# Shaping a minibinder against Ribonuclease Z

The target is Ribonuclease Z from an Oscillospiraceae bacterium.

Target sequence: MKMFICTDKNGGTAFADRRQSSDSAVRKKIFEITGGKPLYLNSYSAQQFEDKSGLIISEDFISNMHKGDFCFAENTCPDLSLFDELYIFNWNRNYPADKYFEPAPAFKRVKSEKFTGTSHDKITLTVYRREAK

Starting binder: MMTKDEFIERVEKAGDSEEIKRLVKEFARGHGIEELKEAYADAFADMNIDPDFLRDSLEAFLRAVERQ

Here is the predicted structure of the unmutated complex.
Amino acid sequence: MKMFICTDKNGGTAFADRRQSSDSAVRKKIFEITGGKPLYLNSYSAQQFEDKSGLIISEDFISNMHKGDFCFAENTCPDLSLFDELYIFNWNRNYPADKYFEPAPAFKRVKSEKFTGTSHDKITLTVYRREAK
Amino acid sequence: MMTKDEFIERVEKAGDSEEIKRLVKEFARGHGIEELKEAYADAFADMNIDPDFLRDSLEAFLRAVERQ
């Protein structure tokens, strides 16, 4: 399975179960990468999408996913053992945080790109792949 | 005393959440609560931050100040 997640520079993801930030350029990039495949996410995350077509909204979305499916995680951190690719959007600054994310050691960086956000000057996308099956 | 502009700049450049908390504590010692709320919101202006996130994080940092 494949996961999108947003972090600050220090790996922070949330405070009090709320996302740190959001950006329409990140949402656009997600759909470019999914290429029309469904995106699994909870209702909290779905609220930021104006057009909900192509979303599969479930509070227990991990249990409904199959190999090759995409999810977007914000205020929850799923078990990384289920995932073979990670798409990490870095805000390139720090926010208040009480939850943190980092890729497990089995994940290796395979590419990185920077793009201009609508609410952030620069956002860094880094893609990781699990080396072991 | 730290000015509002200095607070905003230092929060923008903060290296982690603990530094943001320390800056809030420092600013709160020299300023009123309404000025702190305004400065805190301004430090995250144009970042598309949920107002509830800003309120809850600031309240949590201020509770830590009271315990010290």
């Amino acid at each position: 399975m494949k996961m999108f997640i947003c972090t600050d520079k220090n790996g922070g993801t949330a405070f009090a179960d709320r996302r740190q930030s959001s950006d329409s350029a990140v949402r656009k990039k997600i759909f470019e990468i999914t290429g029309g495949k469904p995106l699994y996410l909870n209702s909290y995350s779905a609220q930021q999408f104006e057009d909900k077509s192509g979303l599969i909204i479930s509070e227990d979305f991990i249990s409904n996913m199959h190999k090759g499916d995409f999810c977007f995680a914000e205020n929850t951190c799923p078990d990384l053992s289920l995932f073979d690719e990670l798409y990490i959007f870095n805000w390139n600054r720090n926010y208040p945080a009480d939850k943190y994310f980092e890729p497990a050691p089995a994940f290796k960086r395979v590419k990185s790109e920077k793009f201009t956000g609508t609410s952030h000057d620069k956002i860094t996308l880094t893609v990781y792949r699990r080396e072991a099956k | 005393m730290m000015t509002k502009d200095e607070f905003i700049e230092r929060v923008e450049k903060a290296g982690d959440s603990e530094e943001i908390k320390r800056l809030v504590k420092e600013f709160a010692r020299g300023h009123g609560i309404e000025e702190l709320k305004e400065a805190y919101a301004d430090a995250f202006a144009d970042m598309n931050i949920d107002p509830d996130f800003l309120r809850d994080s600031l309240e949590a940092f201020l509770r830590a100040v009271e315990r010290q």

Every structure and outcome here comes from computational prediction, not from laboratory measurement.

## The surface around target Phe15 and Pro96

Q: What does S57V do in the binder's fourth helix?

A: It scores far below the parent sequence, the best design so far. Binder Ser57 rests against target Phe15 and Pro96, and with valine no reliable complex is predicted. Although those neighbors are nonpolar, the space may be too tight for a branched side chain.

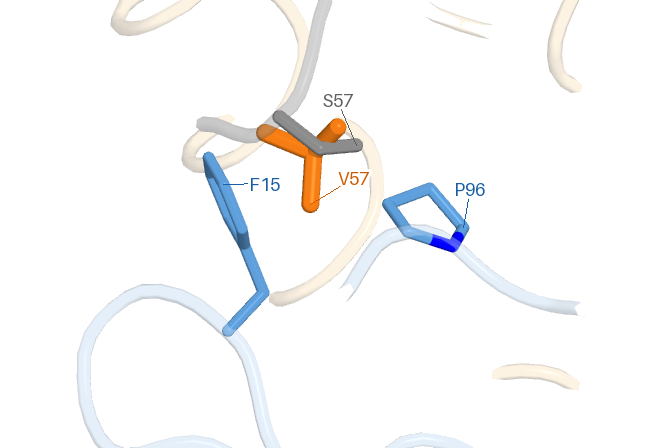
S57V beside target Phe15 and Pro96, with the old side chain gray, the new one orange and target residues blue. Throughout, dashed lines are the polar contacts of just the one model drawn; the discussion ignores those that don't recur across predictions.

Q: How does E12R/F61L, in helices 1 and 4, fare?

A: A much weaker binder is expected. Arg12 touches target Arg93 as Glu12 does, but brings like charges together. Phe61 lies against target Pro96, whereas Leu61 only grazes it and target Phe15. Binder Phe44 also loses contact with that proline. Either mutation could be responsible.

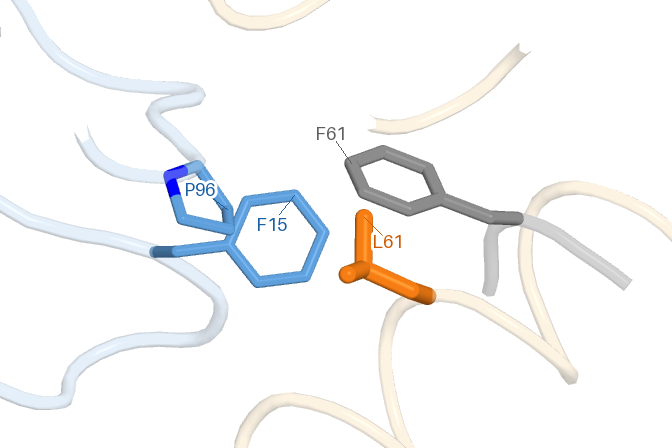
F61L beside target Phe15 and Pro96.

Q: What about F53Y/F61Y, both in helix 4?

A: The pair scores far below the parent sequence. Binder Phe53 nestles among target Phe15, Arg18, Arg19, Gln20 and Pro96, and binder Phe61 shares the proline. The variant has no dependable placement, perhaps because an added hydroxyl lacks room or a hydrogen-bond partner.

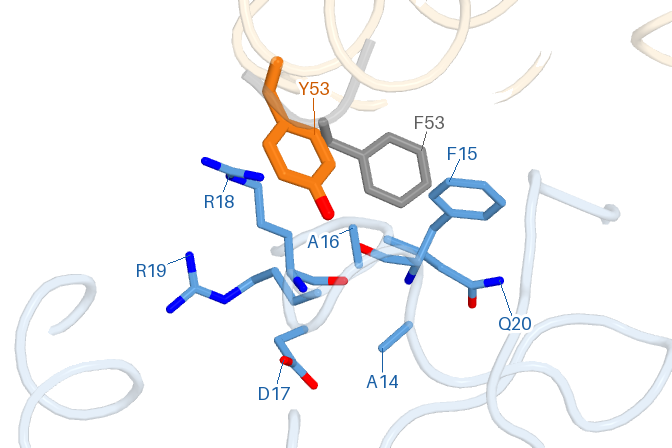
F53Y overlaid on the parent pose, near target Phe15, Arg18, Arg19 and Gln20.

## Along target Asn94, Tyr95 and Pro96

Q: What follows from A14D, in the loop after helix 1?

A: Predicted binding is much weaker. The backbone of Ala14 hydrogen-bonds to target Asn94, while Asp14 makes no consistent contact. Binder Gly15 loses its bond to Asn94 too, and binder Ser17 and Ile20 leave target Pro96 and Tyr95, respectively. Aspartate appears to disturb the whole segment.

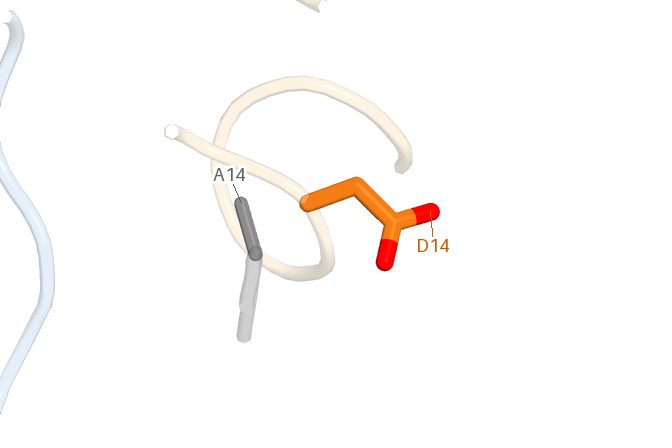
A14D, with no target residue near enough to draw.

Q: How does helix 2 respond to I20Y?

A: The variant scores far below the parent sequence. Ile20 sets its hydrocarbon side chain against the rings of target Tyr95 and Pro96. Tyrosine leaves the binder's placement uncertain, suggesting that a long, flat side chain fits poorly here.

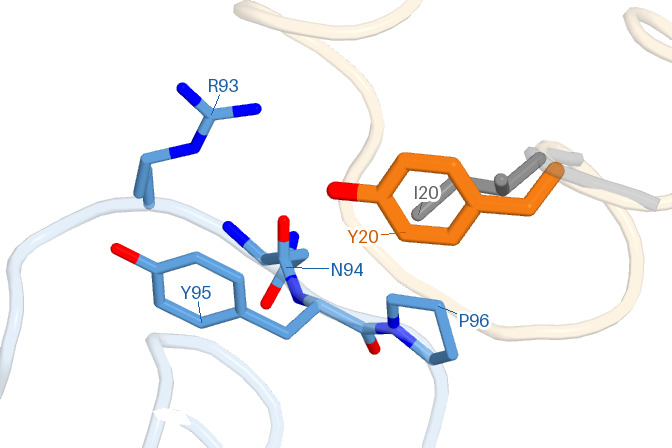
I20Y overlaid on the parent pose, near target Tyr95 and Pro96.

Q: What does F61Y do alone?

A: It is expected to make a much weaker binder. Phe61 meets target Pro96, and one extra hydroxyl is enough to leave no convincing complex. With the leucine variant, this suggests a preference for a nonpolar ring. The separate effect of F53Y remains unknown.

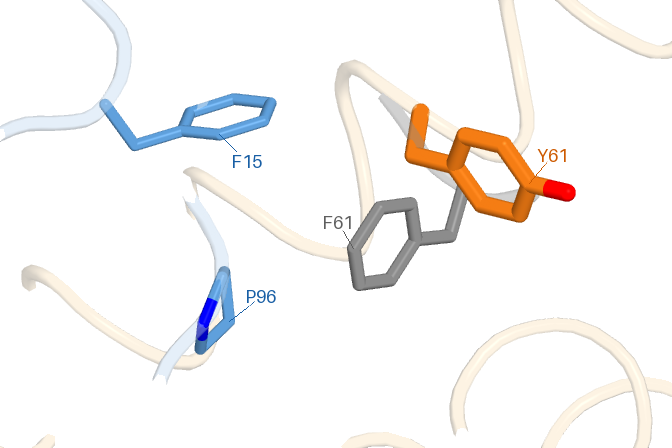
F61Y overlaid on the parent pose, near target Phe15 and Pro96.

## Target Arg93, Ser119 and the neighboring surface

Q: What happens with M47E, in the loop after helix 3?

A: It scores above the parent sequence and is carried forward. Met47 touches target Tyr95 and makes a backbone hydrogen bond to target Ser21. In this model Glu47 merely brushes target Ser119, while binder Phe61 gains contact with target Phe15. These contacts do not clearly explain the improvement.

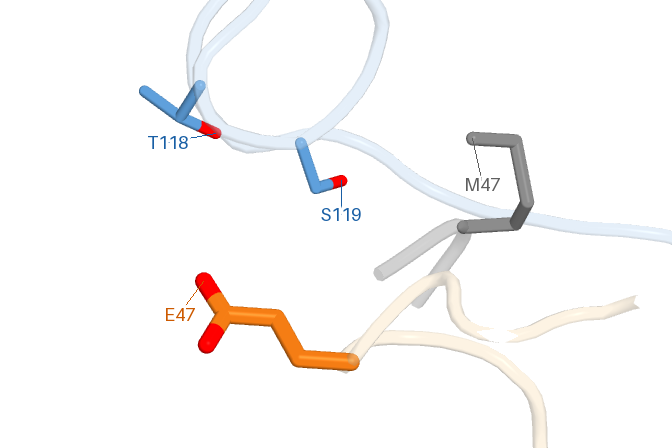
M47E near target Thr118 and Ser119, with the old binder overlaid on the new pose.

Q: How does F44W/D52Y, in helices 3 and 4, compare?

A: It scores far below the new parent sequence. Phe44 fits against target Arg93, Tyr95 and Pro96, and Asp52 now forms a salt bridge with target Arg18. The variant cannot be placed reliably. Tryptophan's bulk, the lost negative charge or both could be the cause.

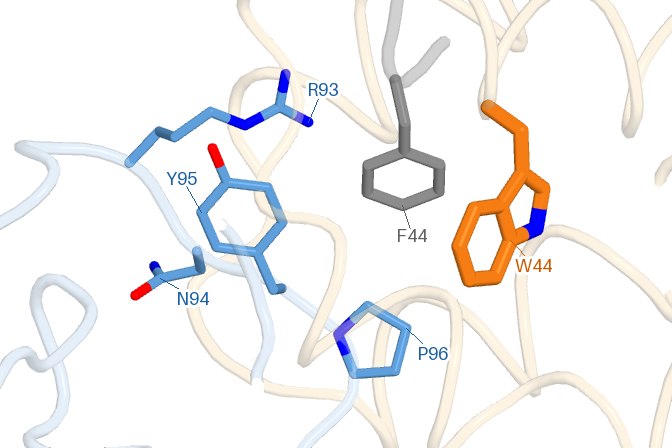
F44W overlaid on the parent pose, near target Arg93, Tyr95 and Pro96.

Q: What is the effect of E12R by itself?

A: The design is expected to bind much more weakly. Glu12 only skims target Arg93, yet with arginine no trustworthy arrangement emerges. Charge repulsion is possible in this sequence, but so slight a contact is thin evidence for it.

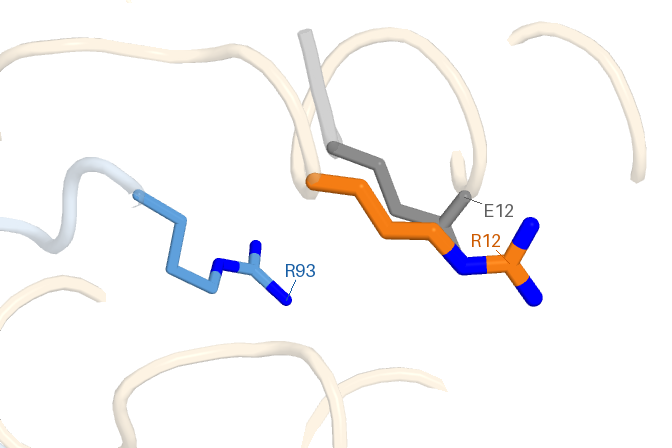
E12R overlaid on the parent pose, near target Arg93.

Q: Where does F53K/S57I, in helix 4, land?

A: It scores far below the parent sequence. Both original residues touch target Phe15 and Pro96, and the variant's position is unresolved. Lysine puts a charge in place of a well-surrounded ring, and isoleucine adds branched bulk, as valine does. Their effects cannot be separated here.

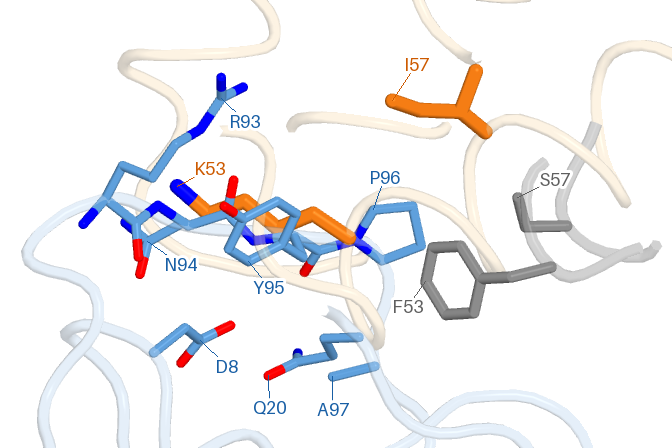
F53K/S57I overlaid on the parent pose, near target Gln20, Tyr95 and Pro96.

Q: What comes of I20A in helix 2?

A: Expected binding is far weaker. Alanine removes most of the side chain that reaches target Tyr95 and Pro96, and no reliable complex remains. Since both smaller and larger replacements fare poorly, isoleucine's size and shape probably matter.

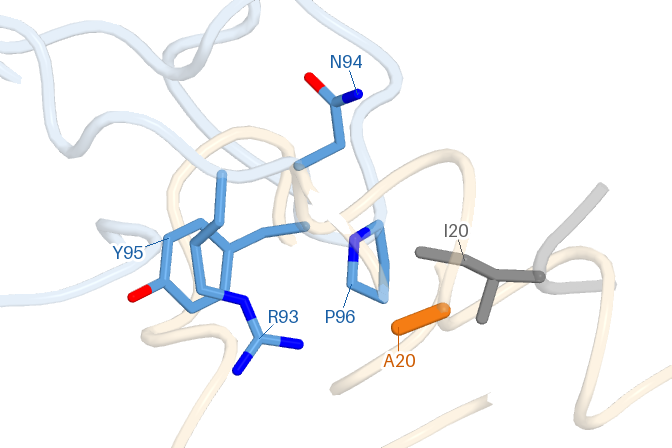
I20A overlaid on the parent pose, near target Tyr95 and Pro96.

Q: And E12R/D46G, in helix 1 and the loop after helix 3?

A: This variant is expected to be a stronger binder, and both mutations join M47E in the parent sequence. Arg12 lies against target Arg93, which Glu12 hardly reaches. Gly46, like Asp46, only grazes target Ser119.

D46G is the sole difference from the E12R trial, so it accounts for the reversal when Arg12 is present, though it is never tried alone. Glycine may let the loop adopt a more suitable shape. Whether Arg12 itself helps is unknown.

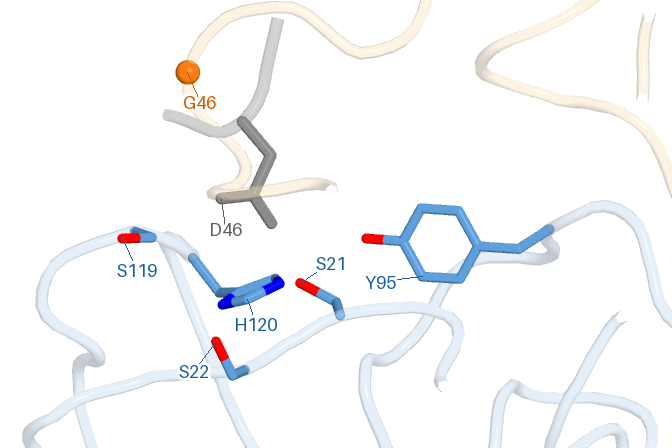
D46G near target Ser21, Ser22, Tyr95, Ser119 and His120.

## Across the target loop from Arg93 to Ala97

Q: How does S57R affect helix 4?

A: The design scores far below the updated parent sequence. A long, charged side chain replaces the serine beside target Phe15 and Pro96, and the predicted complex becomes unreliable. Every replacement tried here is larger than serine, which points to limited room.

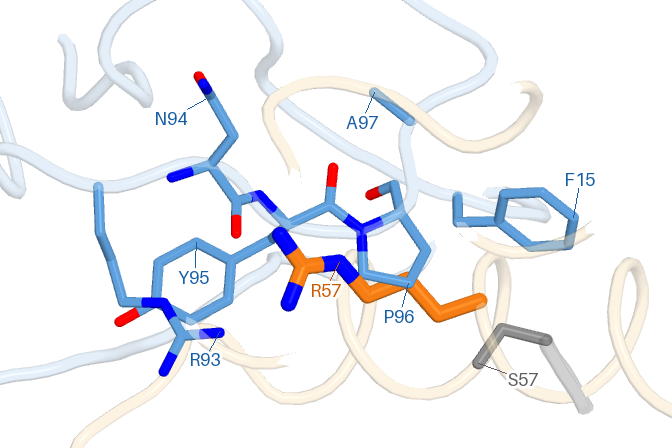
S57R overlaid on the parent pose, near target Phe15, Tyr95 and Pro96.

Q: What does S17L change in helix 2?

A: It gives a much weaker predicted binder. Ser17 touches target Pro96 and Ala97 and hydrogen-bonds to the latter's backbone. Leu17 keeps only the proline contact, and binder Ile20 loses target Tyr95. Extra nonpolar surface seems a poor substitute for a small, well-placed hydroxyl.

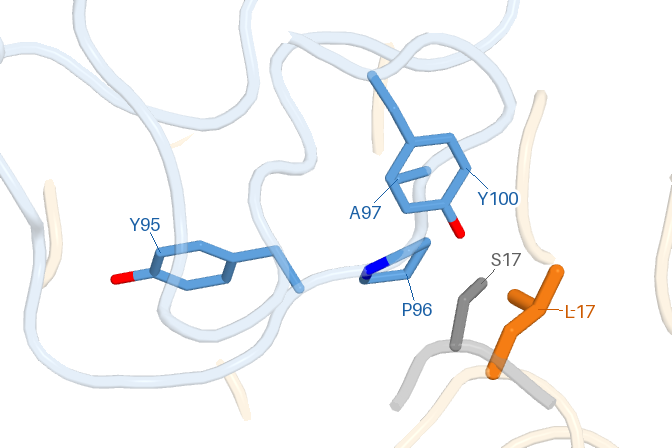
S17L beside target Tyr95, Pro96, Ala97 and Tyr100.

Q: What results from F44V/E47I, in helix 3 and the following loop?

A: The pair scores far below the parent sequence. In the current parent's model, Glu47 forms a salt bridge with target Arg93 and a hydrogen bond with target Tyr95, while its backbone bonds to target Ser21. Isoleucine cannot make those side-chain bonds, and valine offers less surface than Phe44 to target Arg93, Tyr95 and Pro96. Either loss might explain why no dependable complex is predicted.

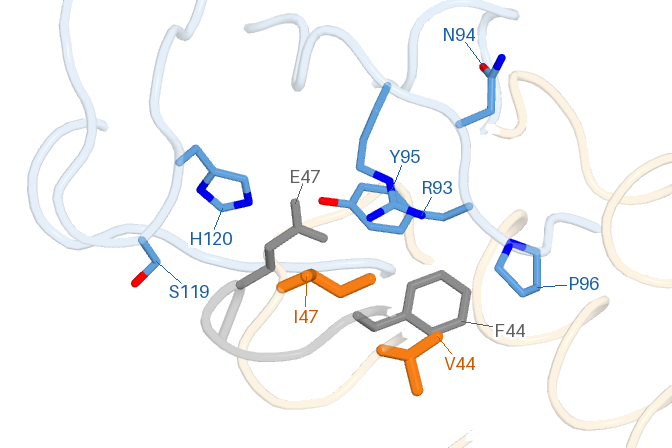
F44V/E47I overlaid on the parent pose, near target Arg93, Tyr95, Pro96 and Ser119.

Q: How does A14S fare in the binder's first loop?

A: A far weaker binder is expected. Ala14 bonds to target Asn94 through its backbone, which serine could also do, yet the variant has no secure placement. The contacts alone do not explain this. Together with A14D, it suggests that polar side chains here unsettle the loop.

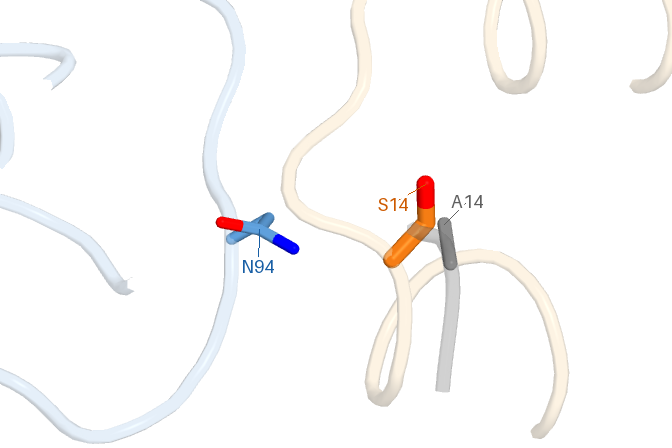
A14S overlaid on the parent pose, near target Asn94.

## The whole interface

The best design carries E12R/D46G/M47E and scores far above the starting binder, with a confidently predicted interface.

Final binder: MMTKDEFIERVRKAGDSEEIKRLVKEFARGHGIEELKEAYADAFAGENIDPDFLRDSLEAFLRAVERQ

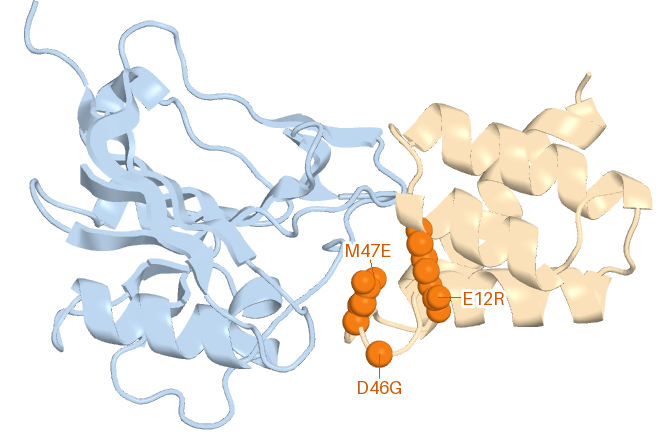
The final complex, with the target pale blue, the binder pale orange and side chains changed from the start as orange spheres.

The predictions favor a binder that surrounds target Phe15, Tyr95 and Pro96 with closely fitted nonpolar groups: phenylalanines at binder positions 44, 53 and 61, and isoleucine at 20. Single mutations support the choices at 20 and 61, while the evidence for 44 and 53 comes from contacts and paired mutations.

Small binder residues are favored alongside them. Ser57 fits beside target Phe15 and Pro96, Ser17 bonds to target Ala97, and Ala14 and Gly15 offer their backbones to target Asn94.

Acidic side chains complement the target's arginines in the final model, with binder Glu47 meeting target Arg93 and binder Asp52 and Asp56 meeting target Arg18. Binder Arg12 scores well only in the company of Gly46.

The predictions argue against bulk at binder positions 17 and 57, polar side chains at 14, a marked size change at 20 and a hydroxyl on the ring at 61.